A binder to this site on the DUF4231 domain-containing protein has to cover a largely nonpolar helical surface, rich in valine and alanine, while also accommodating the polar and basic side chains at one end.

Target sequence: MADGQSCDTGAEFVARTLSDALRWSRNGQKLWSFANHGSTVCVVVFSATAAVLSQTNASILNQDPKTLATVLSLCVTILSTVQSKLGFERKWVANRMTHSALNRLLIDEKTGADVQDIKEKLKTILDAHDRAVAATGG

Starting design, an 88-residue minibinder: SPMVDYVRELLKQFVAEARAIRKEDDHDGPIFLINLALGLLRIALFILDQLPPSEPLEEVIELTKEAMEEIEEILEKAKEKKAAAENN

Computed backbone of the complex, before any changes:
């Protein structure tokens, strides 16, 4: 007997949970894609510029080119370390794959699939996501 | 020149990254990142123009200009993609 607690059926809860998971996986995909691509663009340009500057003795903007090359190389090291340690690419891929799997599950929900089947598949997708984000192989 | 070869490979990776950014199914973030890429290349070219001329340097400048042309094309395609999405 529901005792003032009837606002959320199992099917309604599963649908809301799926909708919420679609939203946060999409947002995570955008965040980590931006972090991954942005840091990569900076690293590549800084590396190339530092390489050219290390081959010259001419002053640029009244600065020693070796000093400029060293600063750029330090920036490359910092950006590459942050990218690797925070796992930008790993988190981007995990969120993208989770979002794709959730979209396929949404099709099943909207075409009348059994709620228990959707629940079990949703749990499986969320468990896989948690493993992918945690990078447990290290 | 080993330096020129290294820069050539980096610029190929840079253009490939810009293409990957354009393929994302968002619009404003990709356009921002592609404009960042162009801005970085413009700054790099400004720096290179300050150096004494040499044959390897001229080759790097040409490679940079070629990459800029490719990135500008990618940017125009990203803007077209955004415009098409807004008209739907």
């Amino acid at each position: 007997m529901a005792d003032g607690q009837s606002c959320d059926t199992g099917a309604e809860f599963v649908a809301r949970t799926l909708s919420d998971a679609l939203r946060w996986s999409r947002n995570g995909q955008k965040l980590w894609s931006f972090a991954n691509h942005g840091s990569t663009v900076c690293v590549v340009v800084f590396s190339a510029t530092a390489a050219v500057l290390s081959q010259t003795n001419a002053s640029i903007l009244n600065q020693d080119p070796k000093t400029l090359a060293t600063v750029l190389s330090l920036c490359v090291t910092i950006l590459s370390t942050v990218q690797s340690k925070l796992g930008f690419e790993r988190k981007w891929v995990a969120n993208r794959m989770t979002h794709s799997a959730l979209n396929r599950l949404l099709i099943d929900e909207k075409t009348g699939a059994d709620v228990q089947d959707i629940k079990e598949k949703l749990k499986t997708i969320l468990d896989a996501h948690d493993r992918a984000v945690a990078a447990t192989g290290g | 020149s080993p330096m020129v070869d290294y820069v050539r490979e980096l610029l190929k990776q840079f253009v490939a990254e810009a293409r990957a950014i354009r393929k994302e199914d968002d619009h404003d973030g990709p356009i921002f990142l592609i404009n960042l890429a162009l801005g970085l290349l413009r700054i790099a070219l400004f720096i290179l123009d300050q150096l004494p001329p040499s044959e390897p340097l001229e080759e790097v400048i040409e490679l940079t200009k070629e990459a800029m042309e490719e990135i500008e094309e990618i940017l125009e395609k990203a803007k077209e993609k955004k415009a098409a999405a807004e008209n739907n």

All structures and all gains or losses in binding were computed, and none was checked by measurement. In the starting design, binder helices 1 and 2 lay against the target, and the loop between them met the polar end of the site. Each step made one change to the incumbent, the best design up to that point.

## Step 1: D26A

The D26A variant was compared with the incumbent, and its predicted binding was far worse. Binder loop residue D26 had lightly touched target R26 and K30, and with alanine no reliable binding arrangement emerged. The carboxylate may have supplied a useful attraction to these basic side chains despite its slight contact.

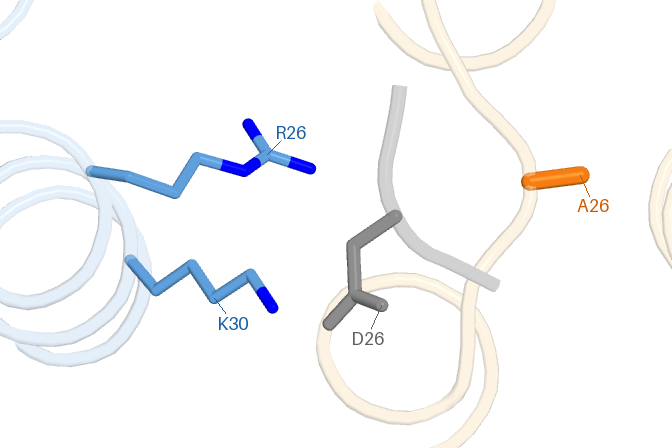
D26A laid onto the earlier design's pose, with the old side chain gray, the new one orange and target R26 and K30 blue. Each close-up shows one of several predicted models, with close polar atoms joined by dashes; the discussion ignores those that don't recur across predictions.

## Step 2: Y6S

Y6S was predicted to impair binding severely. Y6, on binder helix 1, had rested against target A51, whereas the serine variant could not be placed with confidence. Serine offers little packing surface and favors helices poorly, and either shortcoming could have mattered in this design.

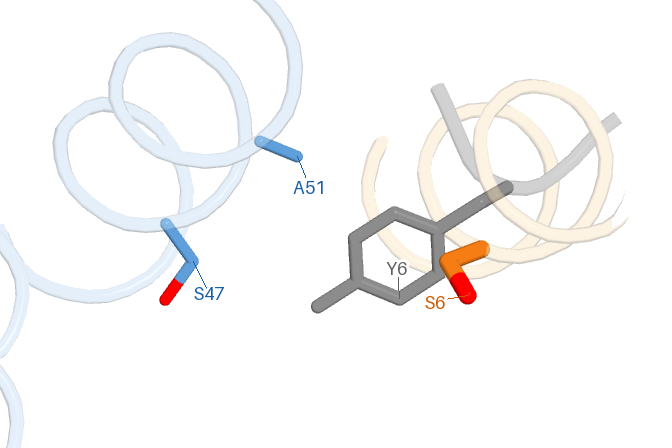
Y6S beside target S47 and A51.

## Step 3: A37T

Per the model, binding after A37T moved downward relative to the incumbent. A37, on binder helix 2, had grazed target V41; threonine instead grazed G38 and C42 as the binder shifted. Binder Y6 traded target A51 for V44, L10 traded S47 for T40, F14 gained F34, and M3 lost Q55. The branched side chain may have been too bulky for the original fit.

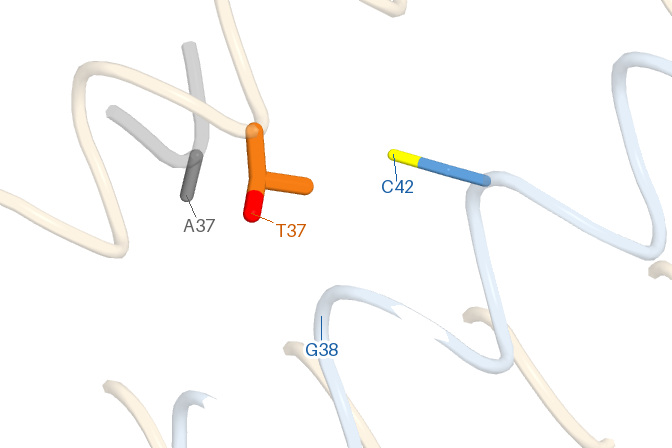
A37T near target G38 and C42, with the old binder laid onto the new pose.

## Step 4: L33R

As far as predicted binding went, L33R was highly detrimental. L33, on binder helix 2, had lain against target F34, and the arginine variant yielded no dependable complex. A charged group probably suited this aromatic contact less well than leucine, and may also have been repelled by the basic end of the site.

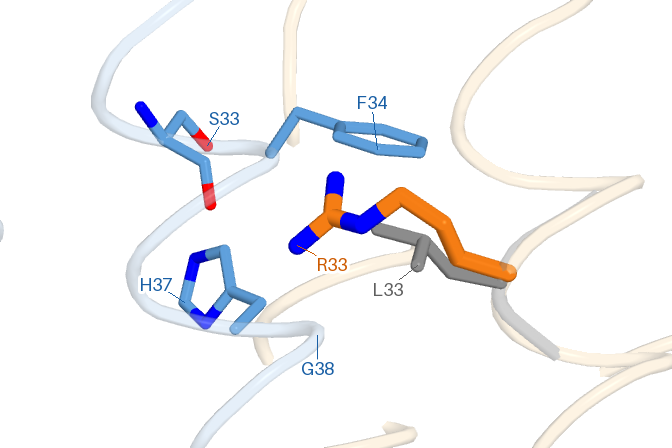
L33R laid onto the earlier design's pose, with target S33, F34, H37 and G38.

## Step 5: L10I

The L10I variant was assessed against the incumbent, and its computed binding was much poorer. L10, on binder helix 1, had nestled among target V44, S47 and A48; with isoleucine, the binder's placement became uncertain. The two side chains are equal in size and similarly nonpolar, so the position of the branch probably mattered.

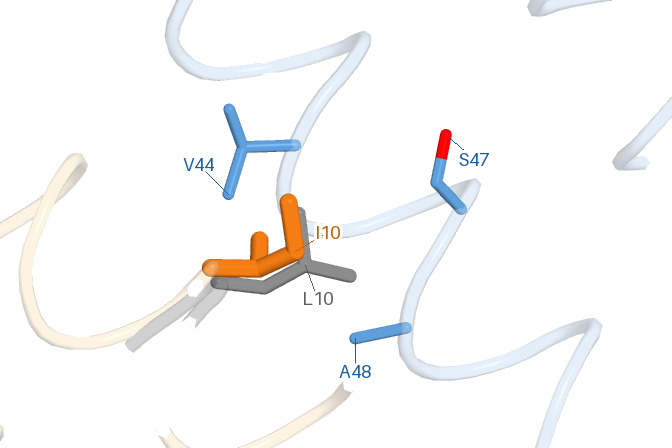
L10I laid onto the earlier design's pose, with target V44, S47 and A48.

## Step 6: E24L

E24L was expected to weaken binding greatly. Binder loop residue E24 had formed a hydrogen bond with target H37, and the leucine variant had no well-defined bound position. Leucine's side chain cannot form that bond, which plausibly contributed to the loss.

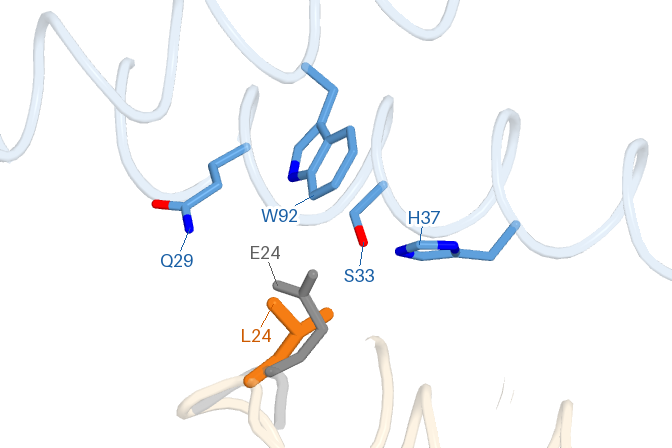
E24L laid onto the earlier design's pose, with target Q29, S33, H37 and W92.

## Step 7: E24K

Modelled binding after E24K fell far below that of the incumbent. Lysine replaced the binder carboxylate that had bonded to target H37, and again no reliable complex emerged. Together with E24L, this suggested that the position needed a negative charge or a hydrogen-bond acceptor, and that polarity alone was insufficient.

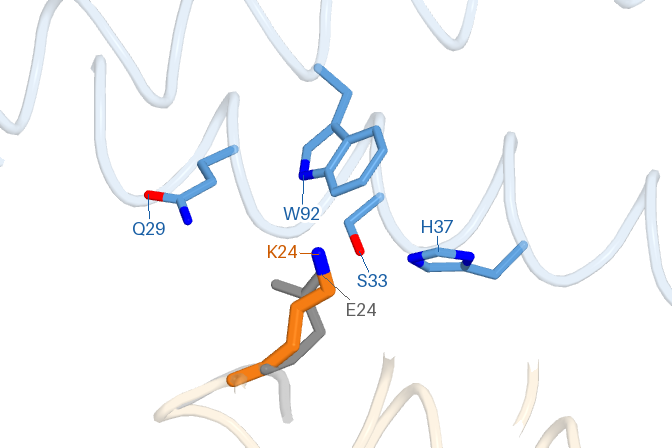
E24K laid onto the earlier design's pose, with target Q29, S33, H37 and W92.

## Step 8: A20S

For predicted binding, A20S was beneficial, and the variant replaced the starting design as incumbent. Alanine and serine at this position on binder helix 1 both made only glancing contact with target H37. A hydroxyl might suit the polar surroundings, but the contacts did not explain the gain.

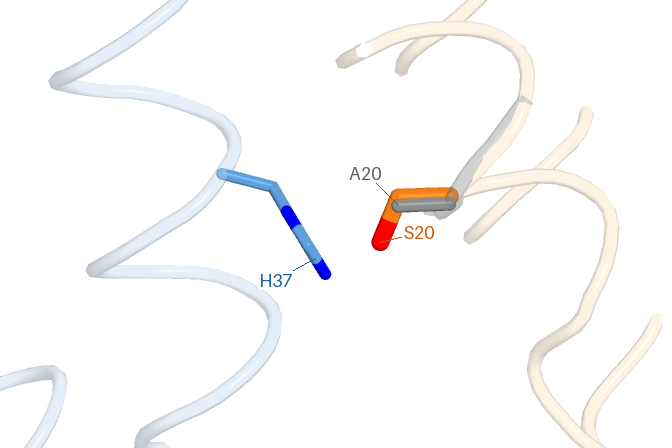
A20S beside target H37.

## Step 9: L40A

The L40A variant was set against the new incumbent, and its predicted binding was far worse. L40, on binder helix 2, had covered target V41, C42 and V45, and the alanine variant could not be positioned reliably. A methyl group was probably too short to bury this nonpolar patch.

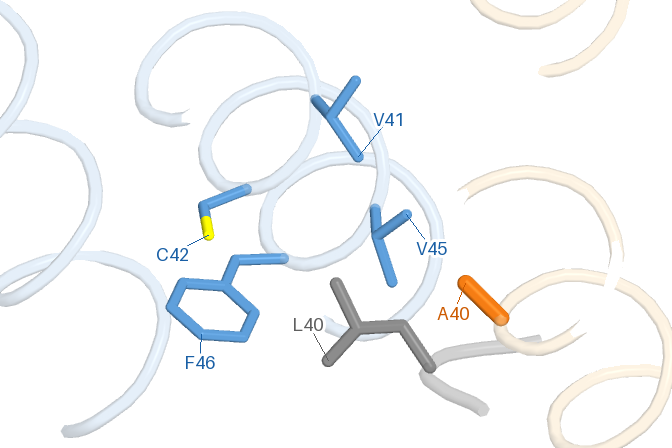
L40A with target V41, C42, V45 and F46.

## Step 10: V7W

V7W was predicted to impair binding sharply. V7, on binder helix 1, had only brushed target A48 and V52, and tryptophan left the bound arrangement unresolved. The large indole ring may have crowded the target helix, since a light contact need not mean spare room.

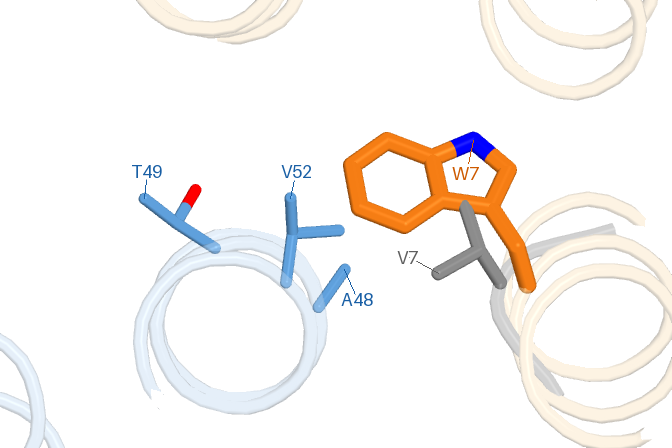
V7W with target A48, T49 and V52.

## Step 11: D26L

Per the model, binding after D26L dropped steeply. In this incumbent, binder D26 sat against target K30, whereas the leucine variant had no trustworthy placement. Both a small and a large nonpolar replacement had now fared badly, pointing to aspartate's charge or its influence on loop shape.

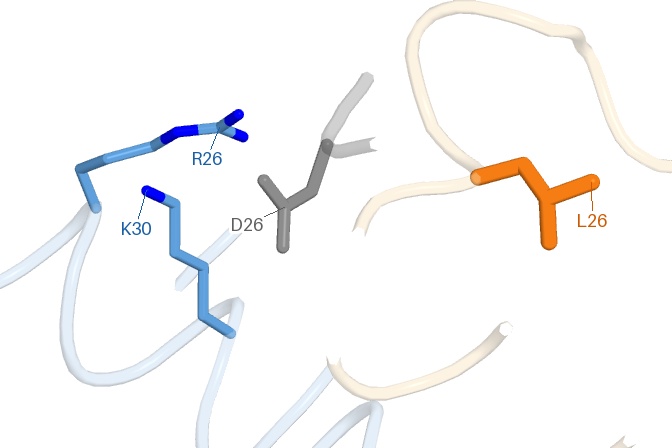
D26L laid onto the earlier design's pose, with target R26 and K30.

## Step 12: L48F

In terms of computed binding, L48F was beneficial, and it was carried forward with A20S. On binder helix 2, leucine had contacted target V52, while phenylalanine reached both T49 and V52. Elsewhere, binder V7 gained packing against target A48 and binder E24 against W92, while binder E17 lost its packing against H37. The broader ring probably covered more of the target helix, although the accompanying adjustments may have contributed.

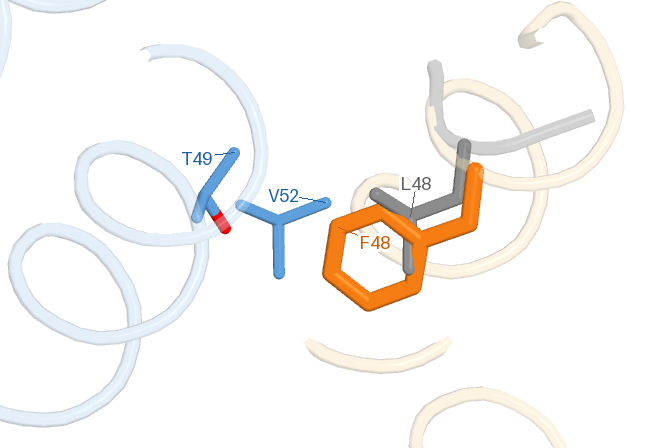
L48F with target T49 and V52.

## Step 13: A37Q

The A37Q variant was compared with the incumbent, and its modelled binding was much worse. Binder A37 had just reached target V41. Glutamine instead packed against target H37 and hydrogen-bonded to it, but with the binder in a different pose. As with threonine, added bulk seemed incompatible with the earlier fit, and the new bond did not compensate.

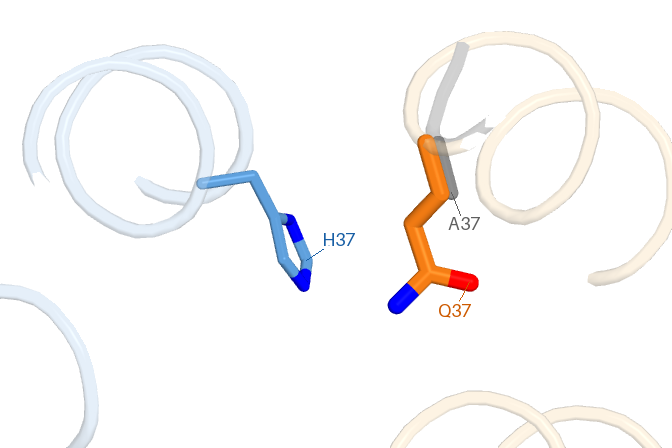
A37Q beside target H37, with the old binder laid onto the new pose.

## Step 14: F14L

F14L was predicted to improve binding, and it joined A20S/L48F in the incumbent. Leucine on binder helix 1 retained phenylalanine's contacts with target V41, V44 and V45. Binder L41 gained contact with target V45, while binder E17 and L40 ceased to pack against target V41. The smaller side chain may have let the helices settle more comfortably around these valines.

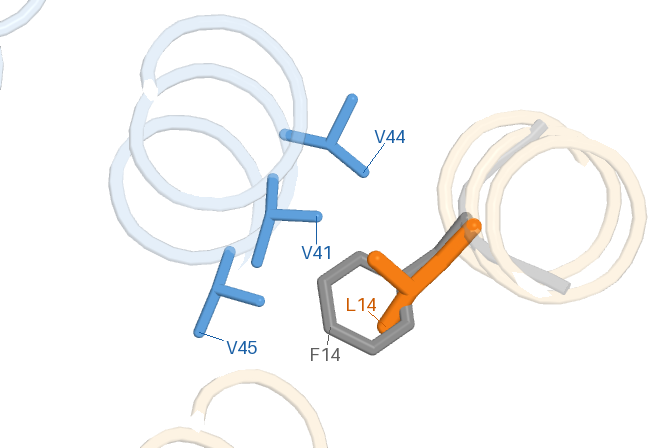
F14L with target V41, V44 and V45.

## Step 15: K23G

Per the model, binding after K23G moved neither clearly up nor down, and the incumbent was retained. Neither lysine nor glycine at this position, at the end of binder helix 1, made a persistent target contact, which probably explained the tolerance.

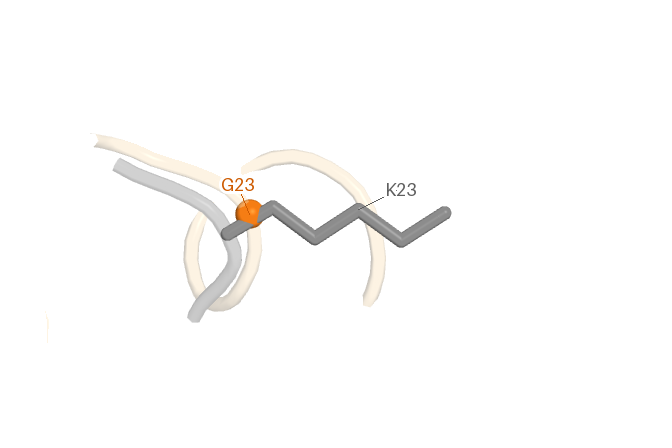
K23G, with no target residue close enough to be drawn.

## Step 16: Y6E

As far as predicted binding went, Y6E was roughly neutral, and it was not adopted. Binder Y6 had packed against target A51, which glutamate only skimmed, so the ring appeared dispensable in this incumbent. The contrast with Y6S could reflect glutamate's greater length and helix preference, or the changes adopted in between; these steps did not separate the possibilities.

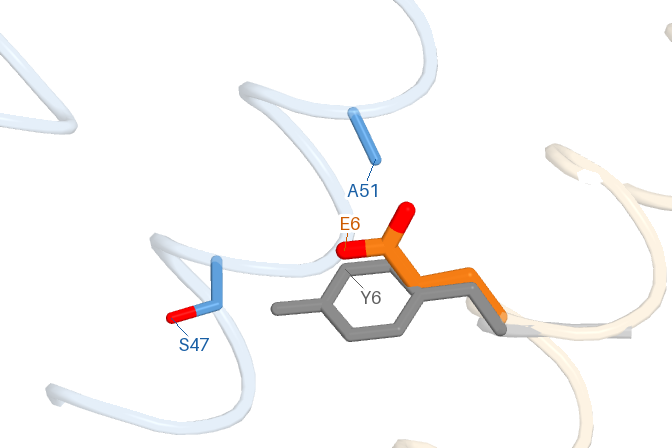
Y6E beside target S47 and A51.

## The final design and the target's preferences

The best design overall carried F14L/A20S/L48F. It was predicted to bind far better than the start, and its interface was modelled with confidence.

Final sequence: SPMVDYVRELLKQLVAEARSIRKEDDHDGPIFLINLALGLLRIALFIFDQLPPSEPLEEVIELTKEAMEEIEEILEKAKEKKAAAENN

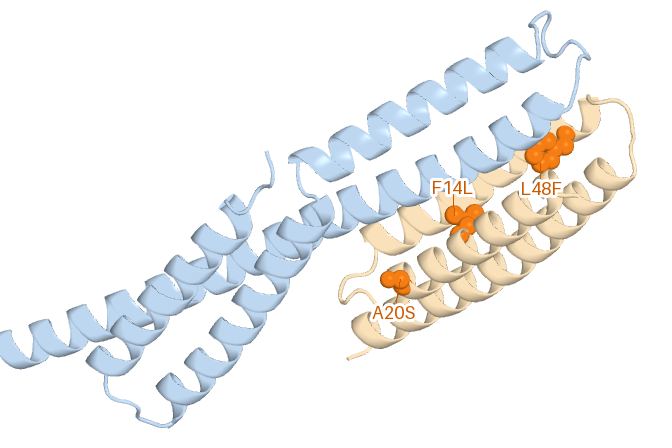
The whole final complex, with the target pale blue, the binder pale orange and the side chains of F14L/A20S/L48F as orange spheres.

Along the target's nonpolar stretch, the predictions favored closely fitted hydrophobic side chains. Binder leucines 10, 14 and 40 covered the surface from target V41 to A48, binder F48 spanned target T49 and V52, and binder L33 met target F34 and H37 toward the polar end. The preferred shape depended on position: leucine outranked isoleucine at 10, phenylalanine at 14 and alanine at 40, but phenylalanine outranked leucine at 48.

At the polar end, the predictions favored an acidic binder loop, with E24 hydrogen-bonded to target S33 and H37, and D26 against target K30. Binder D25 formed a salt bridge with target R26 and binder E17 a hydrogen bond with H37, although neither was varied. Serine was preferred to alanine at binder position 20 for reasons that remained unclear, while glycine at 23 and glutamate at 6 were tolerated.

The predictions argued against removing the binder's acids at 24 or 26, placing arginine at 33 or serine at 6, enlarging A37, or putting tryptophan at 7. Overall, they favored a leucine-rich face with small side chains where space appeared tight, bordered by carboxylates facing the target's histidine and basic residues.